# Exploring an antibody interface, change by change

The target is an N-acetyltransferase domain-containing protein from Betaproteobacteria.

Target sequence: MTELTWRKAVPDDAAACIALRGRTRENAFTEAQLRDLGITVESWGDGIRGGLFSGYVCCANGRMAGYCFGDTASGEIVVLAILPEHEGAGIGKRLLGQVIDEFAANGFTSLFLGCSTDPASRSHGFYRHLGWAPTGTLDDAGDEILTLRIGQHA

Starting antibody Fv, with heavy (HC) and light (LC) chains each numbered sequentially: VH: EVQLVQSGAEVKKPGSSVKVSCKASGYTFTDYDISWVRQAPGQGLEWMGVIDIGEGDTNYAQKFQGRVTITADESTSTAYMELSSLRSEDTAVYYCARIYGLIWGRLDYWGQGTLVTVSS VL: NFMLTQPHSVSESPGKTVTISCTRSSGSIGRYFVQWYQQRPGSAPTTVIYEDSKRASGVPDRFSGSIDSSSNSASLTISGLKTEDEADYYCQSGDYVNLIPVFGGGTKLTVL

Predicted starting complex, target first:
Amino acid sequence: MTELTWRKAVPDDAAACIALRGRTRENAFTEAQLRDLGITVESWGDGIRGGLFSGYVCCANGRMAGYCFGDTASGEIVVLAILPEHEGAGIGKRLLGQVIDEFAANGFTSLFLGCSTDPASRSHGFYRHLGWAPTGTLDDAGDEILTLRIGQHA
Amino acid sequence: EVQLVQSGAEVKKPGSSVKVSCKASGYTFTDYDISWVRQAPGQGLEWMGVIDIGEGDTNYAQKFQGRVTITADESTSTAYMELSSLRSEDTAVYYCARIYGLIWGRLDYWGQGTLVTVSS
Amino acid sequence: NFMLTQPHSVSESPGKTVTISCTRSSGSIGRYFVQWYQQRPGSAPTTVIYEDSKRASGVPDRFSGSIDSSSNSASLTISGLKTEDEADYYCQSGDYVNLIPVFGGGTKLTVL
Repeated sequence: MTELTWRKAVPDDAAACIALRGRTRENAFTEAQLRDLGITVESWGDGIRGGLFSGYVCCANGRMAGYCFGDTASGEIVVLAILPEHEGAGIGKRLLGQVIDEFAANGFTSLFLGCSTDPASRSHGFYRHLGWAPTGTLDDAGDEILTLRIGQHA
Repeated sequence: EVQLVQSGAEVKKPGSSVKVSCKASGYTFTDYDISWVRQAPGQGLEWMGVIDIGEGDTNYAQKFQGRVTITADESTSTAYMELSSLRSEDTAVYYCARIYGLIWGRLDYWGQGTLVTVSS
Repeated sequence: NFMLTQPHSVSESPGKTVTISCTRSSGSIGRYFVQWYQQRPGSAPTTVIYEDSKRASGVPDRFSGSIDSSSNSASLTISGLKTEDEADYYCQSGDYVNLIPVFGGGTKLTVL
């Protein structure tokens, strides 16, 4: 039986996050490709340590199965990554929910993310089914910017 | 236009199982989750579980974990709820409902309900 | 986990205003959307309010929803009460972490 555990990400998770990012079914990035974008074990770990990024990890039988991070200044969901063998178990929804809950508690009323415009991609349907709505805007990479209203404040 | 039509009432003996169907029409079946909610006579609404039709994953209320199985058949646009090891306390009207938005969002369309009576 | 507590019953005369409360036991009511459902006898529930204060299609504007952060509660307010408003009313909310929708215990509205 697969035992799933859930916790807040810590700086020491950066190496596993970088490695996992190269193993996703779609949009996999090798460590070298991430480095070309300025994303390294050191820079990611420093981002977590310094509070630039806040996120959660899911482990299956003690090994990282997926993670999700948000940018604490902007409210952007910067990454949601799940290993292919752990898809279909609701891990992505729960990780995303944990980030949303934290960011709502910290005063955000909306979040946003860039999403592939390809209707056949898993991410295109995934976020839309959770209520993320297109803004009608594309980012410089050609990704569609989606937004989510999160709660109501008095 | 959106409709959820459930299978007919059932009378079951304790220890048996029941499988209730919920046929959806008027929308793209895979775009929405289907939730199951029951209501015992004179009681309130009790959430049982949900299926993400597009992804196939399920989430069950702890009370029903191990006794409930929620499935879907995309080819017929039909969701199913099976409850095993039935007891008299499981006598209730069982509803399916479509979830709009996030999985805890609005249950915006409901089936007509299926009465399941468990008696010896 | 949390509970949503509603009064068991409320009553009021036609033409008057009634408010049904829904108090969240833990976590802030304002962080998660609240829905309200109406259930007439022998019928399935139907949505009247979603996302705290938005009316579902076809729902009269005399139905309104609100959030009170100080009491950690949501309210359904029905003004200009009519006899057809006599029904059971349920609030519903959840959280993003446990992915579990939670219903209030329900309130029987009697219009006298």

All structures and binding effects here are computational predictions, not experimental measurements.

## Design 1: LC Ser53Arg

What does an arginine in CDR-L2 do?

Prediction: The change is harmless, and the parent stays. LC Ser53 has no lasting contact, while arginine lies near target Arg149, a like charge that offers no attraction.

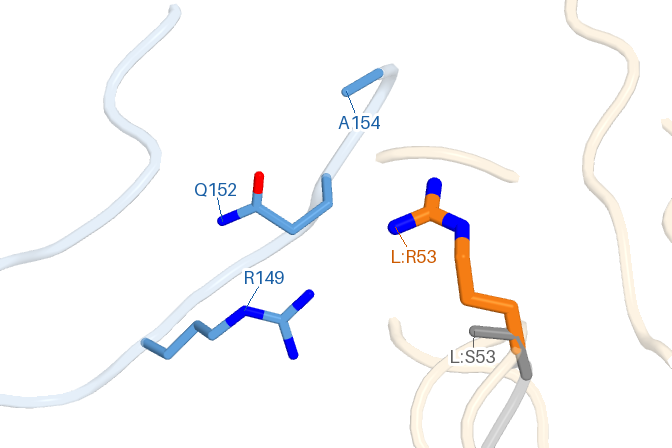
LC Ser53Arg near target Arg149, Gln152 and Ala154, with the old side chain gray, the new orange and the target blue. In every panel, a dashed line is a polar contact in that particular model; the text follows the consensus of the predictions, so the two can differ.

## Design 2: HC Leu102Phe

How does a ring compare with leucine in CDR-H3?

Prediction: The design ranks higher and becomes the parent. Leucine touches only target Leu130, with which it shares a backbone hydrogen bond. Phenylalanine also reaches target Leu96, Gly97 and Ile100, probably burying more hydrophobic surface between helices.

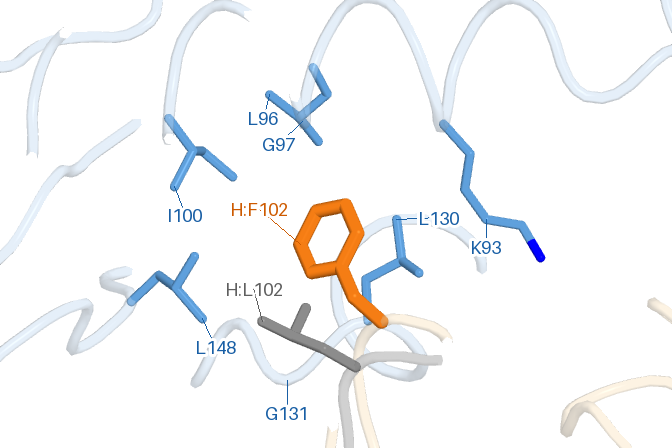
HC Leu102Phe among target Leu96, Gly97, Ile100 and Leu130.

## Design 3: HC Asp52Glu, LC Leu99Gln

What follows from a longer acid in CDR-H2 and an amide in CDR-L3?

Prediction: Modelled affinity decreases sharply, so the parent stays. HC Asp52 originally forms a salt bridge with target Lys93, and LC Leu99 grazes target Arg94. The variant cannot be placed reliably, so a disturbed salt bridge is only a possibility.

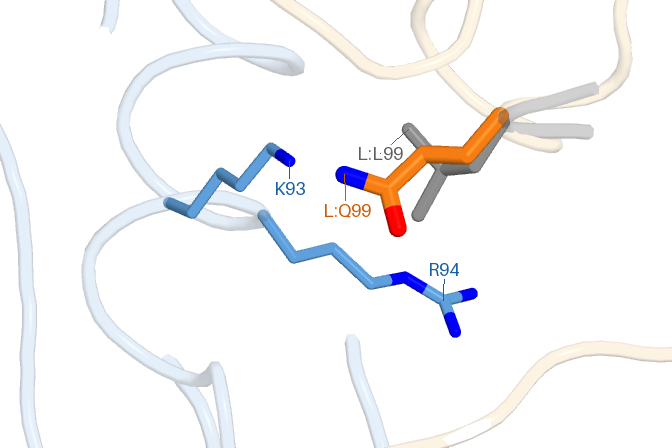
LC Leu99Gln beside target Lys93 and Arg94.

## Design 4: HC Gly54Phe, HC Asp57Thr

What if CDR-H2 gains a ring and sheds a charge?

Prediction: The pair is expected to strengthen binding greatly and is carried forward. Where glycine has no stable contact, HC Phe54 lies against target Arg122, Gly125, Phe126 and His129. HC Asp52 gains a hydrogen bond to that histidine, and HC Glu55 meets target Phe126. HC Thr57 simply keeps the contact with target Ala89. Covering the helix plausibly explains the gain, though neither change is tested alone.

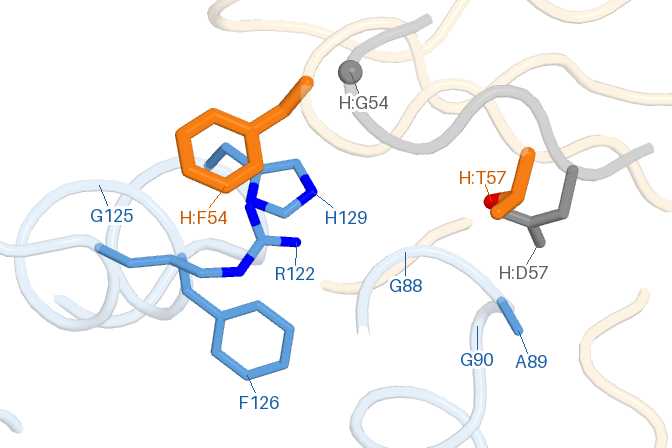
HC Gly54Phe and Asp57Thr with target Ala89, Arg122, Phe126 and His129.

## Design 5: HC Gly101Asn, LC Glu51Asp

How do an added CDR-H3 side chain and a shorter CDR-L2 acid fare?

Prediction: The design ranks lower and is dropped. Either acid pairs with target Arg149, and asparagine, like glycine, only brushes the target. However, HC Phe102 loses target Leu96, Gly97 and Ile100, suggesting an unfavorable loop shift.

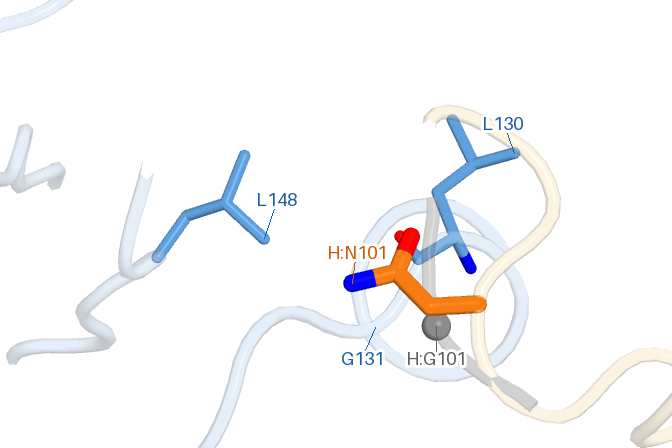
HC Gly101Asn near target Leu130, Gly131 and Leu148.

## Design 6: HC Asp33Gln, HC Asp52Asn

What happens when acids in CDR-H1 and CDR-H2 become amides?

Prediction: The changes are expected to impair binding severely, and neither is kept. Both parent aspartates form salt bridges with target Lys93, which neutral amides cannot do. That is a likely cause, although the variant yields no trustworthy binding arrangement.

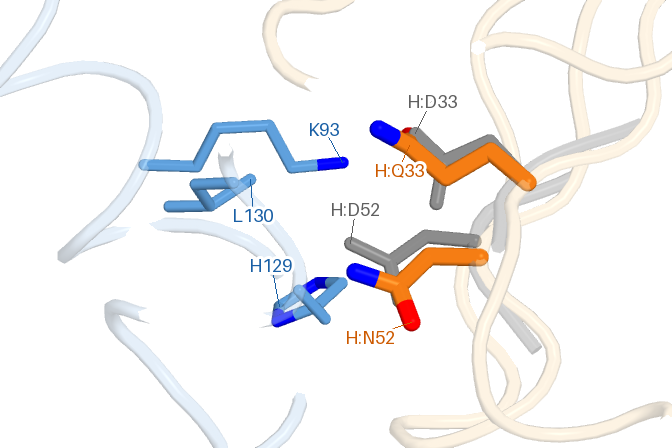
HC Asp33Gln and Asp52Asn, laid onto the parent's pose, with target Lys93, His129 and Leu130.

## Design 7: HC Asp52Asn, LC Arg31Ile

And if that CDR-H2 amide accompanies an isoleucine in CDR-L1?

Prediction: This design ranks far lower and is discarded. In the parent, HC Asp52 engages target Lys93 and His129, while LC Arg31 rests on target Ala104 and Ala105. The new contacts are uncertain. Every replacement of HC Asp52 accompanies a large loss, suggesting that both its charge and length matter, though none is isolated.

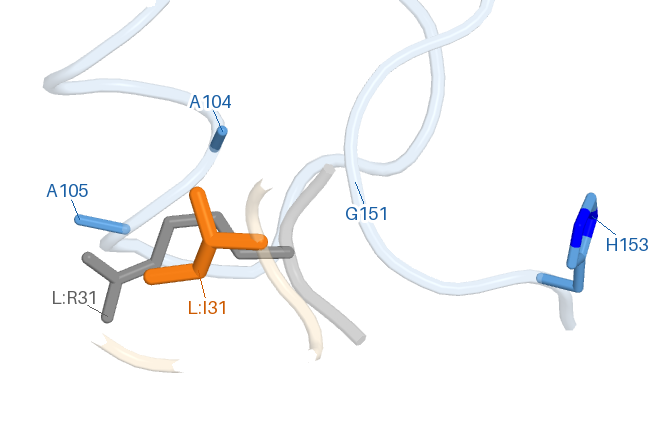
LC Arg31Ile near target Ala104 and Ala105.

## Design 8: HC Phe102Arg, LC Gly30Asn

What do arginine in CDR-H3 and asparagine in CDR-L1 bring?

Prediction: Computed affinity decreases, and the parent stays. Arginine gives up most of the ring's hydrophobic contacts and puts positive charge near target Lys93, which trades its salt bridge with HC Asp33 for one with HC Glu55. This apparently outweighs the extra hydrogen bond from LC Asn30 to target Gln152.

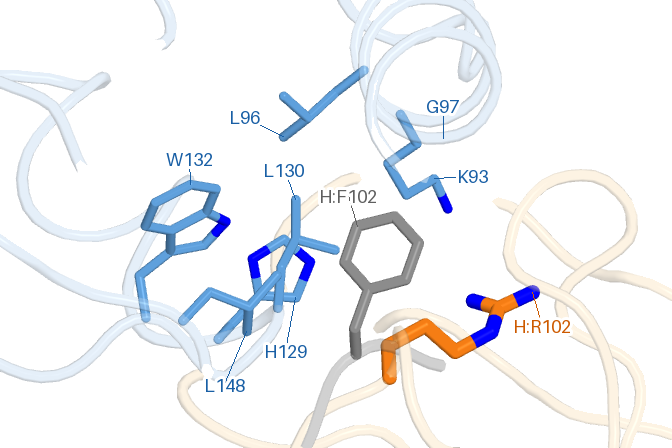
HC Phe102Arg among target Lys93, Leu96, His129 and Leu130.

## Design 9: HC Trp104Pro, LC Asp52Asn

How does a CDR-H3 proline combine with a CDR-L2 amide?

Prediction: Together they improve modelled binding, giving a new parent. LC Asn52 hydrogen-bonds to target Gln152, which the parent's aspartate only skims. Neither residue at HC 104 makes a persistent contact. Proline may stiffen the loop, but the two contributions cannot be separated.

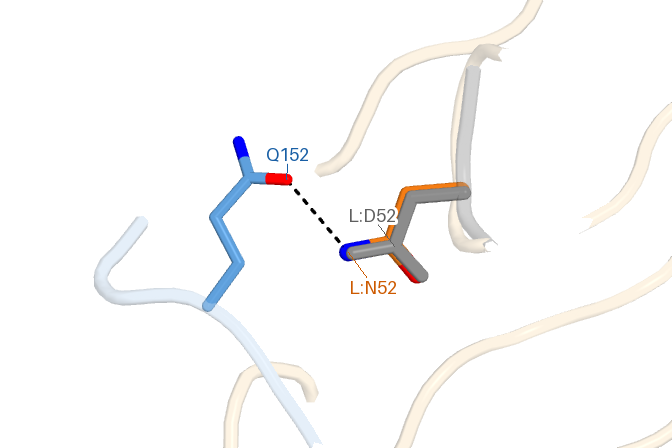
LC Asp52Asn beside target Gln152.

## Design 10: HC Thr57Asp, HC Phe102Leu

What if these CDR-H2 and CDR-H3 positions regain their starting residues?

Prediction: The ranking is essentially unchanged, so the parent remains. Leucine loses target Leu96, Gly97, Ile100 and Leu148. HC Asp57 gains a salt bridge to target Lys93 as HC Asp33 loses its own, and LC Arg31 pairs with target Asp101. The new interactions may offset the lost packing.

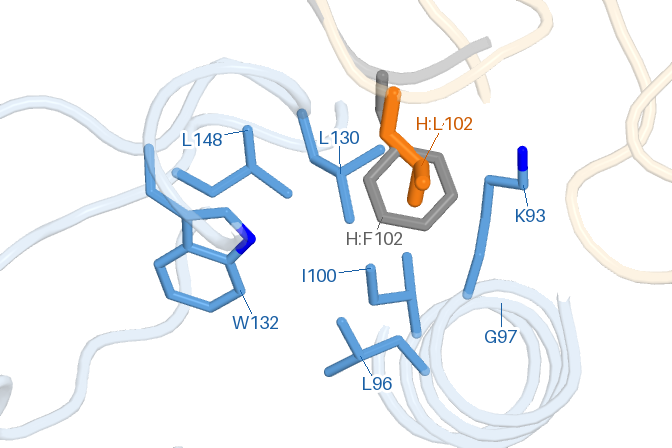
HC Phe102Leu among target Leu96, Ile100, Leu130 and Leu148.

## Design 11: HC Glu55Thr, LC Leu99Glu

What comes of removing an acid from CDR-H2 and adding one to CDR-L3?

Prediction: Expected binding weakens greatly, and both changes are dropped. Threonine loses the salt bridge to target Arg122 and the contact with Phe126, while HC Phe54 slips off target Gly125 and Phe126. LC Glu99 pairs with target Lys93 but leaves Arg94. That new bridge seemingly cannot make up for a looser hold on the helix.

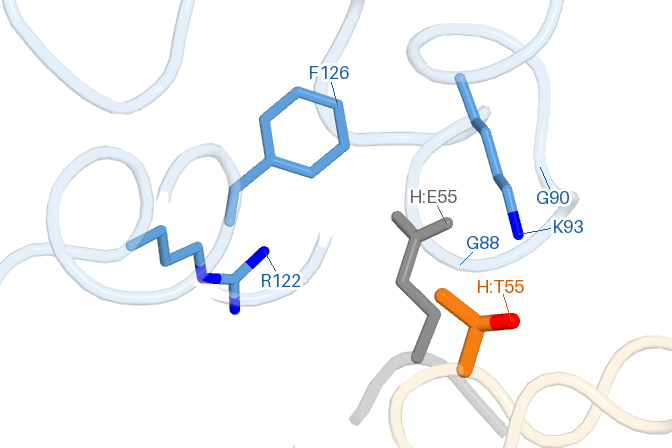
HC Glu55Thr with target Gly88, Arg122 and Phe126.

## Design 12: HC Thr57Leu, LC Tyr32Leu

How do leucines fare in CDR-H2 and CDR-L1?

Prediction: The design ranks lower, leaving the parent in place. HC Leu57 adds contact with target Gly88. LC Leu32 touches target Ala104 and Ile150 but cannot supply tyrosine's hydrogen bond to target Asp101, a plausible cost.

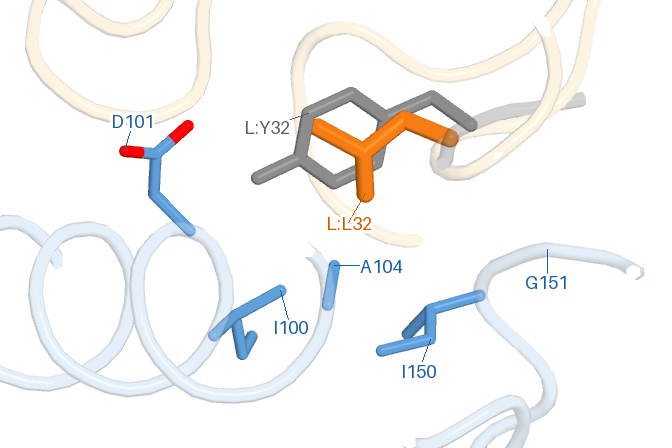
LC Tyr32Leu near target Asp101, Ala104 and Ile150.

## Design 13: HC Gly101Val, LC Tyr96Phe

What does more hydrophobic character in CDR-H3 and CDR-L3 do?

Prediction: The pair is harmful and is not kept. Valine settles against target Leu130, and phenylalanine adds target Asp101 and Ile150 to tyrosine's contacts. Yet LC Tyr32 loses packing, and LC Phe33 loses its backbone hydrogen bond to target Ile150. The local gains may come at the expense of CDR-L1.

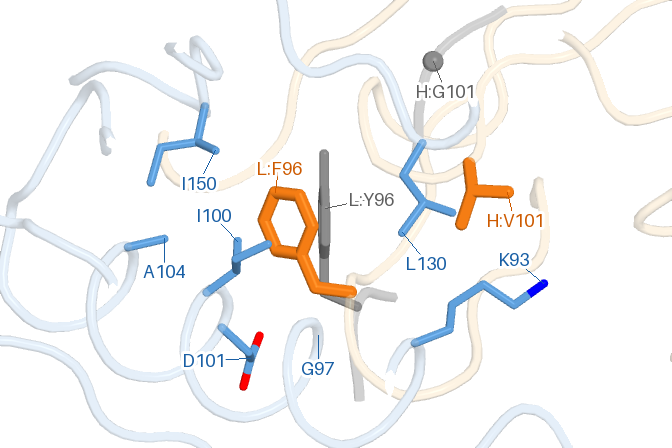
HC Gly101Val and LC Tyr96Phe with target Ile100, Asp101, Leu130 and Ile150.

## Design 14: LC Arg31Asp, LC Tyr32His

How does CDR-L1 respond to a reversed charge and a smaller ring?

Prediction: Modelled affinity holds about level, and the parent stays. Aspartate touches target Ala104 and Ala105 as arginine does. Histidine preserves the hydrogen bond to target Asp101, which may explain the tolerance even though LC Phe33 loses its backbone bond.

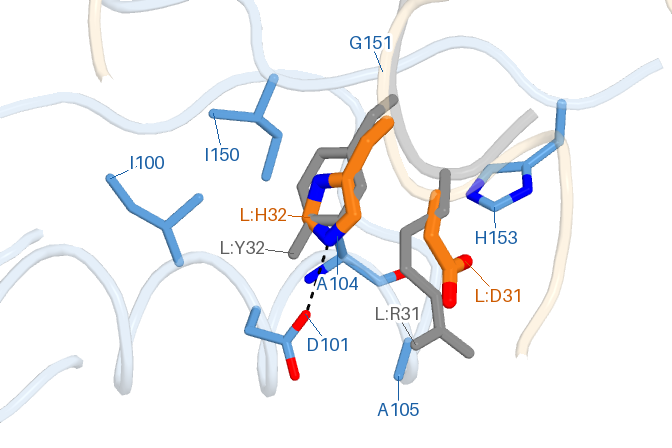
LC Arg31Asp and Tyr32His beside target Asp101, Ala104 and Ala105.

## Design 15: HC Gly101Leu, LC Leu99Gln

What if CDR-H3 gains a leucine while CDR-L3 loses one?

Prediction: The changes impair computed binding and are discarded. LC Gln99 exchanges contact with target Arg94 for a hydrogen bond to the target's Lys93 backbone. HC Leu101 hardly reaches the target, and backbone bonds to target Leu130 and Ile150 disappear. All the designs replacing HC Gly101 rank lower, hinting that glycine suits the loop's shape, though each carries another change.

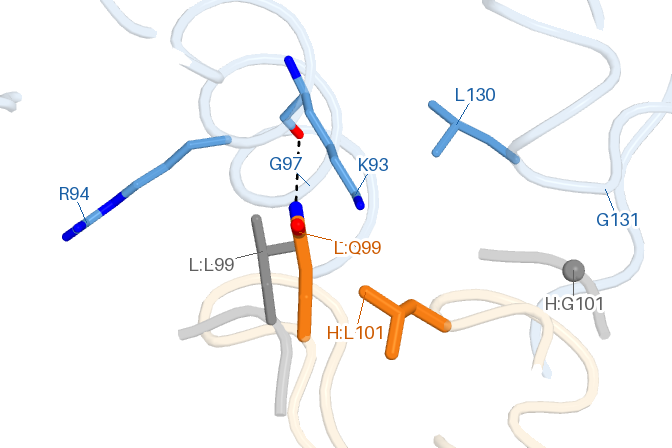
HC Gly101Leu and LC Leu99Gln with target Lys93, Arg94 and Leu130.

## What this target wants

Design 9 is the best overall and ranks far higher than the start. It carries HC Gly54Phe, Asp57Thr, Leu102Phe and Trp104Pro, plus LC Asp52Asn.

Final sequence: VH: EVQLVQSGAEVKKPGSSVKVSCKASGYTFTDYDISWVRQAPGQGLEWMGVIDIFEGTTNYAQKFQGRVTITADESTSTAYMELSSLRSEDTAVYYCARIYGFIPGRLDYWGQGTLVTVSS VL: NFMLTQPHSVSESPGKTVTISCTRSSGSIGRYFVQWYQQRPGSAPTTVIYENSKRASGVPDRFSGSIDSSSNSASLTISGLKTEDEADYYCQSGDYVNLIPVFGGGTKLTVL

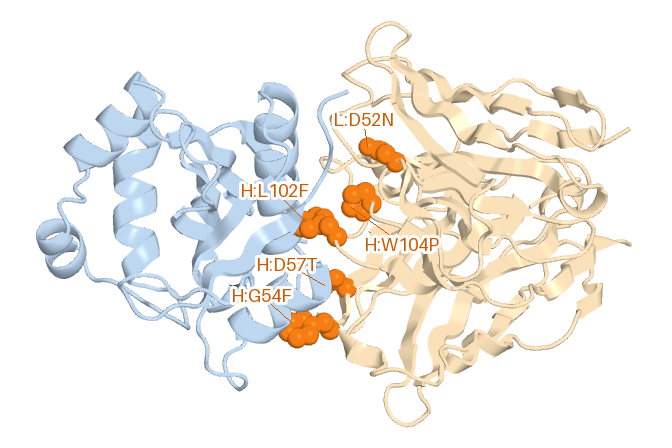
The final complex, with the target pale blue, the binder pale orange and side chains that differ from the start as orange spheres.

The predictions favor aspartates at HC 33 and 52 around target Lys93, and glutamate at HC 55 facing target Arg122. They favor phenylalanine at HC 54 against the target helix bearing Phe126 and His129, and at HC 102 between target Leu96 and Leu130, although leucine there does about as well alongside HC Asp57.

On the light chain, they favor a hydrogen-bonding ring at LC 32 for target Asp101, and asparagine at LC 52 for target Gln152, tested together with HC Pro104.

The predictions argue against replacing HC Asp52, putting positive charge at HC 102 or enlarging HC Gly101. Judge each new contact by what its neighbors lose as well as by what it adds.